# Reading a nanobody interface one mutation at a time

The target is a bacterial DUF86 domain-containing protein, and the binder is a nanobody.

Target sequence: MRPEDTVRLRHLTEAATKAIGYSTDRTRADLDSDELLRLGLTKLVEIVGEAAKQVSPEVRTSYPEVPWTAAARMRDRLIHHYFDINLDLLWQTVTTDLPQLLAALPDIDDADPDLV

Starting nanobody: QVQLQESGGGLVQAGGSLRLSCAASGRTSSIVLVGWFRQAPGKEREFVAAIVIKTGFTNYADSVKGRFTISRDNAKNTVYLQMNSLKPEDTAVYYCAALVIVNDTSTSYYWGQGTQVTVSS

Structure prediction before any mutation:
Amino acid sequence: MRPEDTVRLRHLTEAATKAIGYSTDRTRADLDSDELLRLGLTKLVEIVGEAAKQVSPEVRTSYPEVPWTAAARMRDRLIHHYFDINLDLLWQTVTTDLPQLLAALPDIDDADPDLV
Amino acid sequence: QVQLQESGGGLVQAGGSLRLSCAASGRTSSIVLVGWFRQAPGKEREFVAAIVIKTGFTNYADSVKGRFTISRDNAKNTVYLQMNSLKPEDTAVYYCAALVIVNDTSTSYYWGQGTQVTVSS
């Protein structure tokens, strides 16, 4: 795995893990009442989508079980409704889609000692 | 379907160290991440640290960054929390929790029973 792809996967994992962590012990209703949470989760999902979009064809081919296209489109789904951000979709993305993405990622720590 | 057992809590003086363990059993292959949370008397449970099981990536609450280290041993299905430079405000019951993929559309947390950490001044 090239160093550029390792960095992108690290950024993806960091953003996804932060979003999941910020949503722990929270509810969907908190997205309506807590602007900092709402904006923070939105930004973290955008970071995940951009990192997934930047992963090379070589990594995508090596790990076809990862939903690269769906991950990359996470940002686009939110931006499509810019004036009325779809908070149900944001919540589903953070609480379901991001955990599933993390579970599908390759094991970076055990795959190559010089990468992590 | 996933059971978690914490250990390693106790009484320690400020500035001291403790290492907590969280042993997972059951259907551990569905675990996405393991986190540590803590709850002091009369307060809401708060996030402390988490590790993504597949990648080893870690995340910490600001209040513990630089003092606490989360790590994993996947062969033993165990996650550790090394707590250094402990302060009285770290006194709490510490819980480990596993975020588990239940099916294609849902996830769930499974919680351990908690272990008491008391930091005396």
């Amino acid at each position: 795995m090239r160093p550029e792809d390792t960095v992108r996967l690290r950024h993806l994992t960091e953003a996804a893990t932060k979003a999941i962590g910020y949503s722990t012990d929270r509810t969907r209703a908190d997205l309506d009442s807590d602007e900092l949470l709402r904006l923070g989760l939105t930004k973290l999902v955008e970071i995940v989508g951009e990192a997934a979009k930047q992963v090379s064809p070589e990594v995508r081919t090596s790990y076809p079980e990862v939903p690269w296209t769906a991950a990359a489109r996470m940002r686009d789904r939110l931006i499509h409704h810019y004036f009325d951000i779809n908070l149900d979709l944001l919540w589903q993305t953070v609480t379901t889609d991001l955990p599933q993405l993390l579970a599908a990622l390759p094991d970076i720590d055990d795959a190559d000692p010089d990468l992590v | 379907q996933v059971q978690l057992q914490e250990s390693g809590g106790g009484l320690v003086q400020a500035g001291g160290s403790l290492r907590l363990s969280c042993a997972a059993s059951g259907r551990t292959s569905s675990i996405v991440l393991v986190g540590w949370f803590r709850q002091a008397p009369g307060k809401e449970r708060e996030f402390v640290a988490a590790i993504v099981i597949k990648t080893g990536f870690t995340n910490y609450a600001d209040s513990v960054k630089g003092r606490f280290t989360i790590s994993r041993d996947n062969a033993k299905n165990t996650v550790y929390l090394q707590m250094n430079s402990l302060k009285p405000e770290d006194t709490a019951v510490y819980y480990c929790a596993a975020l588990v993929i239940v099916n294609d559309t849902s996830t769930s947390y499974y919680w351990g029973q908690g272990t008491q950490v008391t930091v005396s001044s």

Residues are numbered sequentially along each chain, not by an antibody scheme. All structures and binding effects here are model predictions, not experimental findings.

The nanobody starts out lying across two helical stretches of the target. Its Leu33, Val52 and Phe57 rest on the one spanning Thr13 to Ile20, while Val32 and CDR3 cover the one around Pro99 and Gln100. The framework joins in, with Phe37 against the target's Thr24 and Arg45 forming a salt bridge to its Asp25.

## 1. Lys54Arg

Lys54Arg, in CDR2, leaves the prediction about level. Lysine lies against the target's Leu105 and Pro106, whereas arginine hydrogen-bonds to the Leu105 backbone. Either long, positive side chain seems acceptable, and lysine stays.

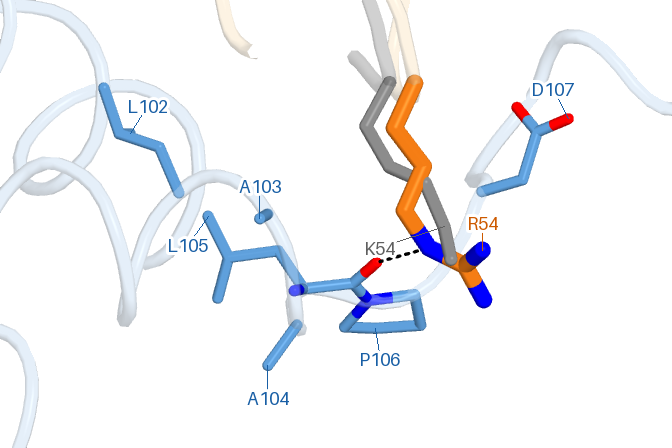
Lys54Arg beside the target's Leu105 and Pro106, with the old side chain gray, the new one orange and target residues blue. In every panel, a dashed line is a polar contact in that particular model; the discussion ignores those that don't recur across predictions.

## 2. Thr105His

The predicted effect of Thr105His is neutral. Both versions of this CDR3 residue only graze the target's Thr96 and Gln100, so the ring has little to act on. Threonine remains.

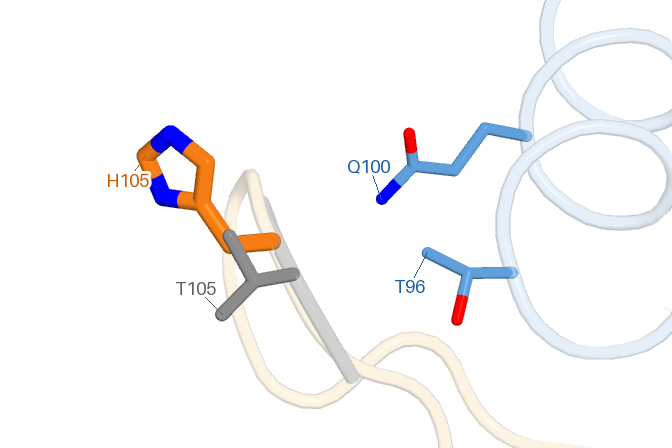
Thr105His near the target's Thr96 and Gln100.

## 3. Ile101Phe

Ile101Phe comes out far behind in the prediction. Isoleucine in CDR3 sits against the target's Gln100, but with phenylalanine the model cannot place the nanobody reliably. A rigid ring may be too bulky so close to the helix, and the mutation is dropped.

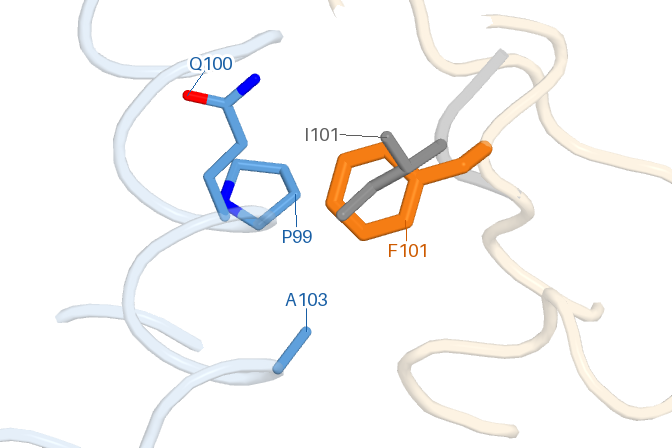
Ile101Phe with the target's Pro99, Gln100 and Ala103.

## 4. Val32Leu

Val32Leu is expected to hurt badly. Valine in CDR1 nestles against the target's Pro99 and Leu102, while leucine yields no dependable binding arrangement. Both are hydrophobic, so size or shape is the likely problem. Valine stays.

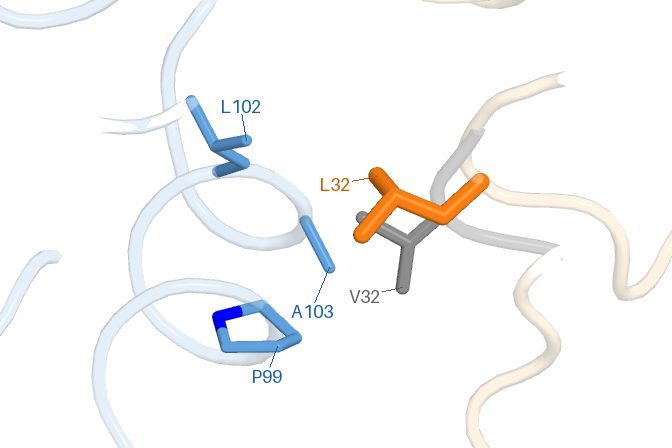
Val32Leu facing the target's Pro99, Leu102 and Ala103.

## 5. Tyr109Trp

The predicted effect of Tyr109Trp is positive, making this the best design so far. In CDR3, tyrosine touches and hydrogen-bonds to the target's Thr24. Tryptophan gives up the bond but spans both Thr24 and the hydrophobic Ile20.

CDR2 also adjusts: Phe57 reaches the target's Leu9 and Asn59 its Glu14, while Val52 leaves its Thr17. Which change matters is unclear.

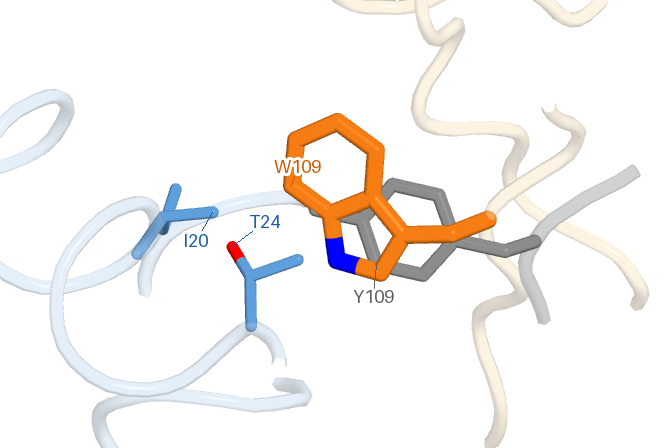
Tyr109Trp beside the target's Ile20 and Thr24.

## 6. Trp109Thr

Trp109Thr comes out about even in the prediction, so tryptophan is retained. Threonine keeps no lasting hold on the target's Ile20 or Thr24. Elsewhere, Lys54 gains a hydrogen bond to the target's Leu105 backbone, while Thr55 and Asn59 lose contacts. A large ring is apparently optional here, and the contacts do not explain why threonine keeps pace.

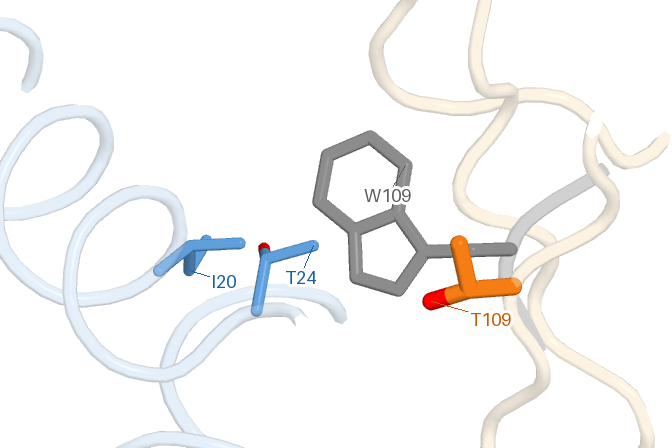
Trp109Thr beside the target's Ile20 and Thr24.

## 7. Thr107Asp

Thr107Asp, in CDR3, is expected to hurt. Threonine hydrogen-bonds to the target's Thr95 backbone and leans on Pro99, whereas aspartate hardly reaches either. A charge probably suits this largely nonpolar spot poorly. New contacts from Val32 and Lys54 to the target's Ala103 do not compensate, and the mutation is discarded.

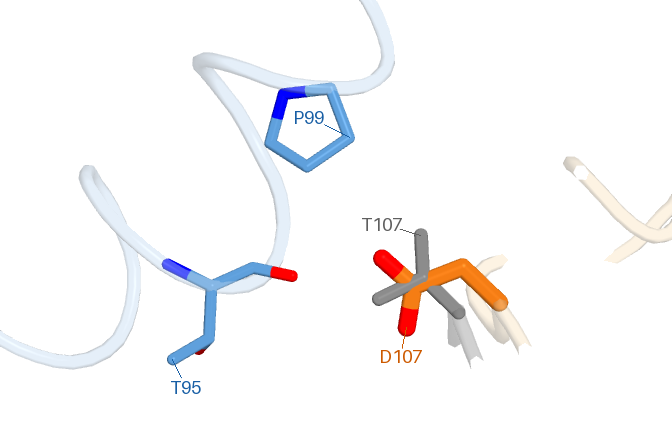
Thr107Asp near the target's Thr95 and Pro99.

## 8. Thr55Asp

The predicted effect of Thr55Asp is strongly negative. Threonine in CDR2 rests on the target's Leu105, and aspartate leaves the complex without a trustworthy pose. That target loop mixes hydrophobic residues with the acidic Asp107 and Asp109, plausibly a poor setting for another negative charge. Threonine stays.

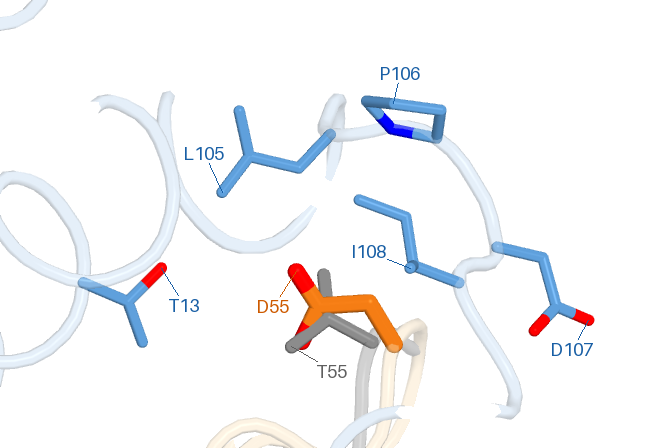
Thr55Asp laid onto the earlier design's pose, with the target's Thr13 and Leu105 through Ile108.

## 9. Lys54Asp

Lys54Asp falls far behind in the prediction and is set aside. In the best design so far, lysine only skims the target between Leu102 and Ile108, yet with aspartate the docking becomes uncertain. Since arginine was tolerated, charge reversal near the target's Asp107 is a reasonable suspect, though the shorter reach could also matter.

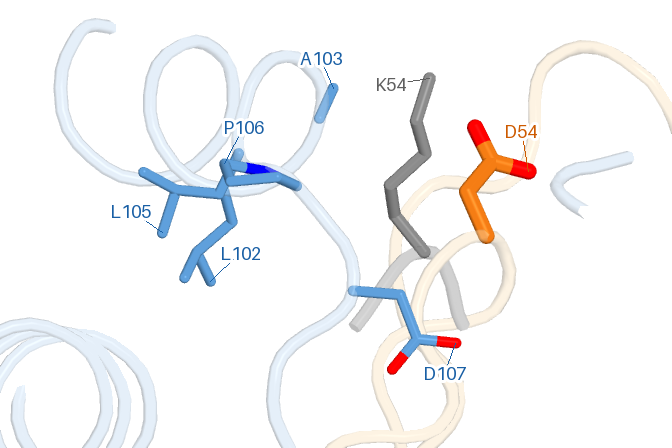
Lys54Asp near the target's Leu102, Ala103 and Leu105 through Asp107.

## 10. Asp104Glu

Asp104Glu makes no appreciable predicted difference. This CDR3 residue hydrogen-bonds to the target's Gln100 through its own backbone, which a longer side chain leaves intact. Aspartate remains.

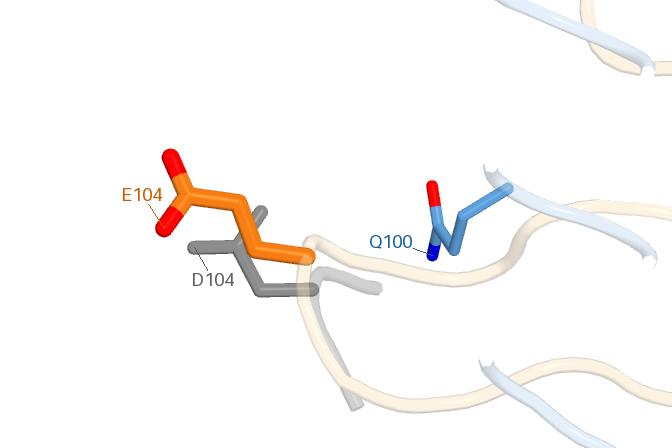
Asp104Glu next to the target's Gln100.

## 11. Thr107Pro

Thr107Pro comes out ahead in the prediction and joins Trp109 in the best design so far. Proline gives up threonine's hydrogen bond to the target's Thr95 backbone and settles against Thr96 and Pro99. Its nonpolar ring may fit this surface better and stiffen CDR3.

Nearby, Ile101 gains the target's Pro99, and Asp104 loses its bond to Gln100. Val32 and Lys54 reach the target's Ala103, but they also did so in step 7, so that alone cannot explain the gain.

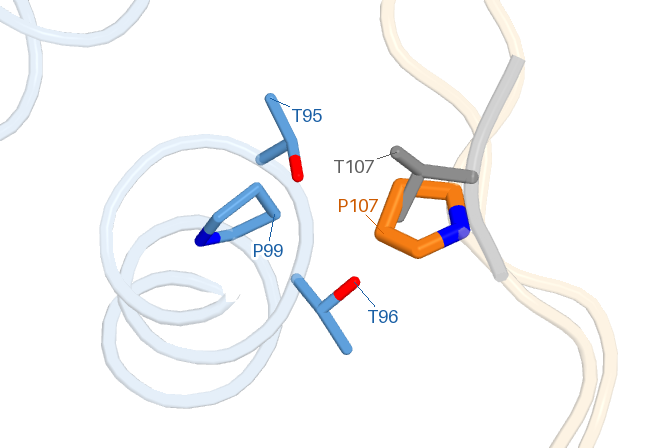
Thr107Pro with the target's Thr95, Thr96 and Pro99.

## 12. Thr55Tyr

Thr55Tyr is expected to hurt a great deal and is not kept. Threonine now touches the target's Leu105 and Ile108. Tyrosine covers everything from Leu105 to Ile108 and hydrogen-bonds to the backbones of Leu105 and Pro106, while the binder's Leu33 picks up the target's Thr17. These richer contacts do not explain the decline; perhaps the ring crowds the loop.

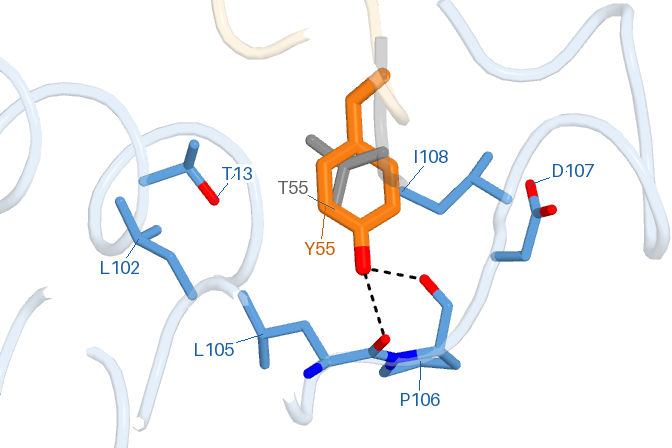
Thr55Tyr with the target's Thr13, Leu102 and Leu105 through Ile108.

## 13. Val32Leu

Alongside Trp109 and Pro107, Val32Leu has a negative predicted effect. Valine here contacts the target's Leu102 and Ala103. Leucine adds Pro99, but the nanobody shifts: Val52 trades the target's Thr13 for Thr17, and Phe57 slides from Arg10 and Thr13 to Glu14. As in step 4, leucine appears too large for the space, and valine stays.

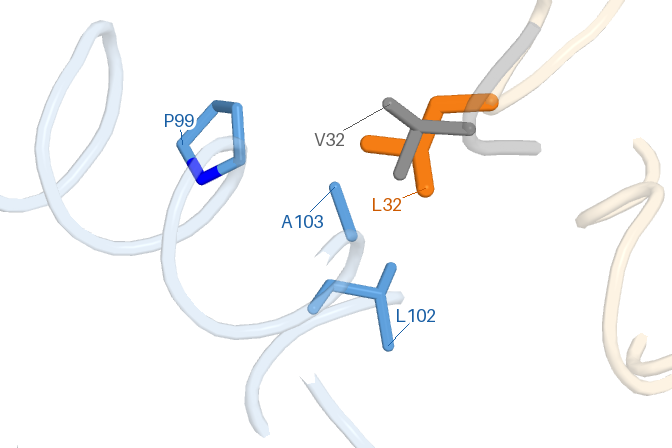
Val32Leu against the target's Pro99, Leu102 and Ala103.

## 14. Ile53Ala

Ile53Ala is expected to help, and the best design so far takes it on. Neither version of this CDR2 residue makes sustained contact with the target. Next door, Lys54 switches from hydrogen-bonding to the target's Ala103 backbone to resting against that residue. The contacts offer no clear explanation, though a smaller side chain might let CDR2 settle differently.

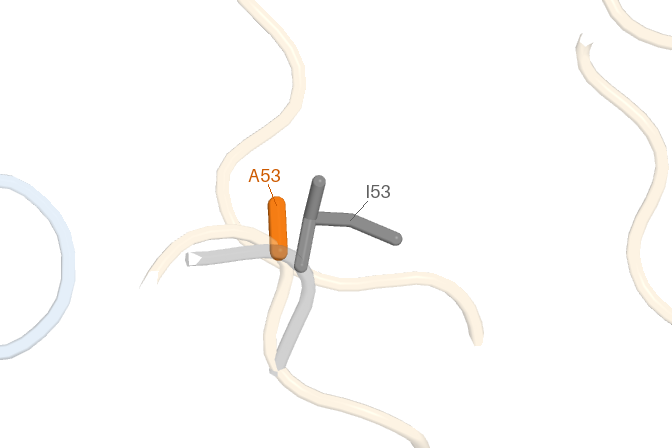
Ile53Ala, with no target residue close enough to draw.

## 15. Ala50Gln

Ala50Gln lands far behind in the prediction. Alanine in CDR2 just brushes the target's Thr17, whereas glutamine presses against it. Lys54 gains hydrogen bonds to the target's backbone, but framework residues Phe37 and Phe47 lose the target's Gly21, and Val32 loses its Ala103. The longer side chain may prop the surfaces apart, and alanine is retained.

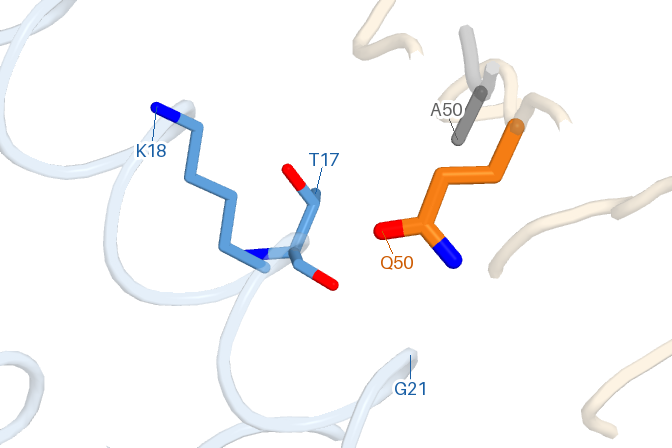
Ala50Gln facing the target's Thr17, Lys18 and Gly21.

## 16. Thr55Asn

The predicted effect of Thr55Asn is roughly neutral, so threonine stays. Asparagine keeps the target's Ile108 and exchanges Leu105 for a hydrogen bond to Thr13. Meanwhile, Val52 loses the target's Leu102, and Lys54 loses a backbone hydrogen bond with its Ile108. Asparagine is close to aspartate in size, which suggests that charge was the trouble in step 8.

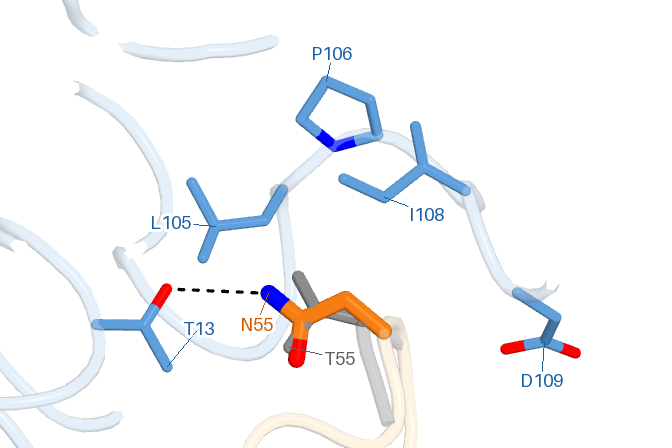
Thr55Asn with the target's Thr13, Leu105, Pro106, Ile108 and Asp109.

## 17. Ile101Met

Ile101Met finishes about level in the prediction and is not carried forward. Both side chains lie against the target's Pro99 and Gln100, although with methionine, Leu33 loses the target's Ile20 and Val52 its Leu102. A flexible chain can perhaps adapt where phenylalanine's ring could not.

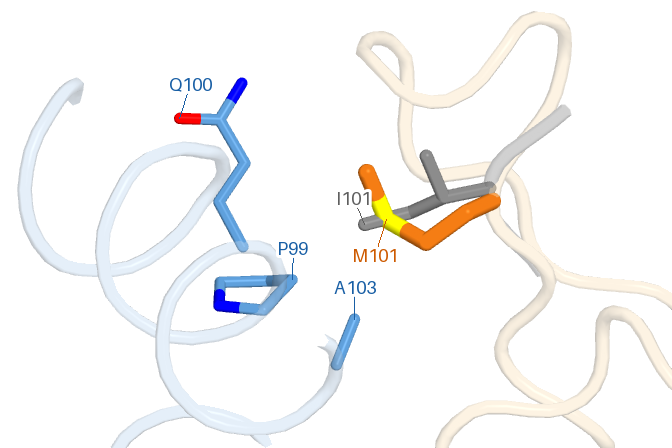
Ile101Met with the target's Pro99, Gln100 and Ala103.

## What this target wants

The best design overall carries Ile53Ala, Thr107Pro and Tyr109Trp. It comes out far ahead of the start in the prediction, with a confidently modelled interface.

Final nanobody: QVQLQESGGGLVQAGGSLRLSCAASGRTSSIVLVGWFRQAPGKEREFVAAIVAKTGFTNYADSVKGRFTISRDNAKNTVYLQMNSLKPEDTAVYYCAALVIVNDTSPSWYWGQGTQVTVSS

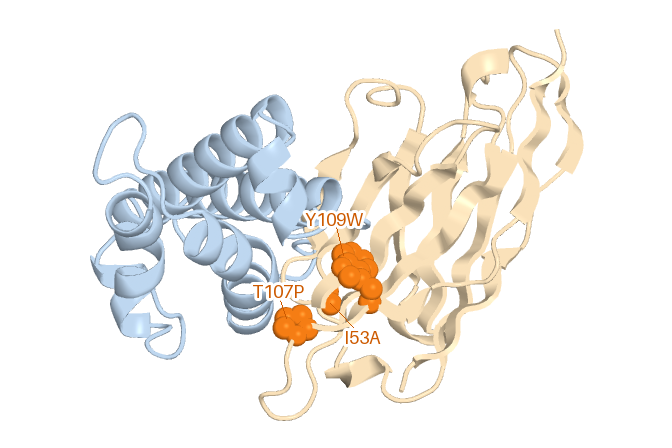
The final complex, with the target pale blue, the nanobody pale orange and side chains that differ from the start as orange spheres.

The predictions favor a close, largely nonpolar fit over both helices. The binder's Val32, Leu99, Ile101 and Pro107 cover the target between Thr96 and Ala103. Its Leu33, Phe37, Phe47, Val52, Phe57 and Trp109 line the stretch from Leu9 to Thr24. Salt bridges join the binder's Arg45 and Arg72 to the target's Asp25 and Asp109, respectively, though neither arginine was varied.

On the binder, the predictions favor valine at 32, alanine at 50 and 53, and proline at 107. Position 54 suits a long, positive side chain, 55 a small, uncharged one, and 101 a nonaromatic hydrophobic one. Tryptophan or threonine serves at 109, and the lightly engaged side chains at 104 and 105 have some latitude.

They disfavor aspartate at binder positions 54, 55 and 107, extra bulk at 32 and 50, and aromatic rings at 55 and 101. On this surface, a side chain that touches more of the target can still lower predicted binding.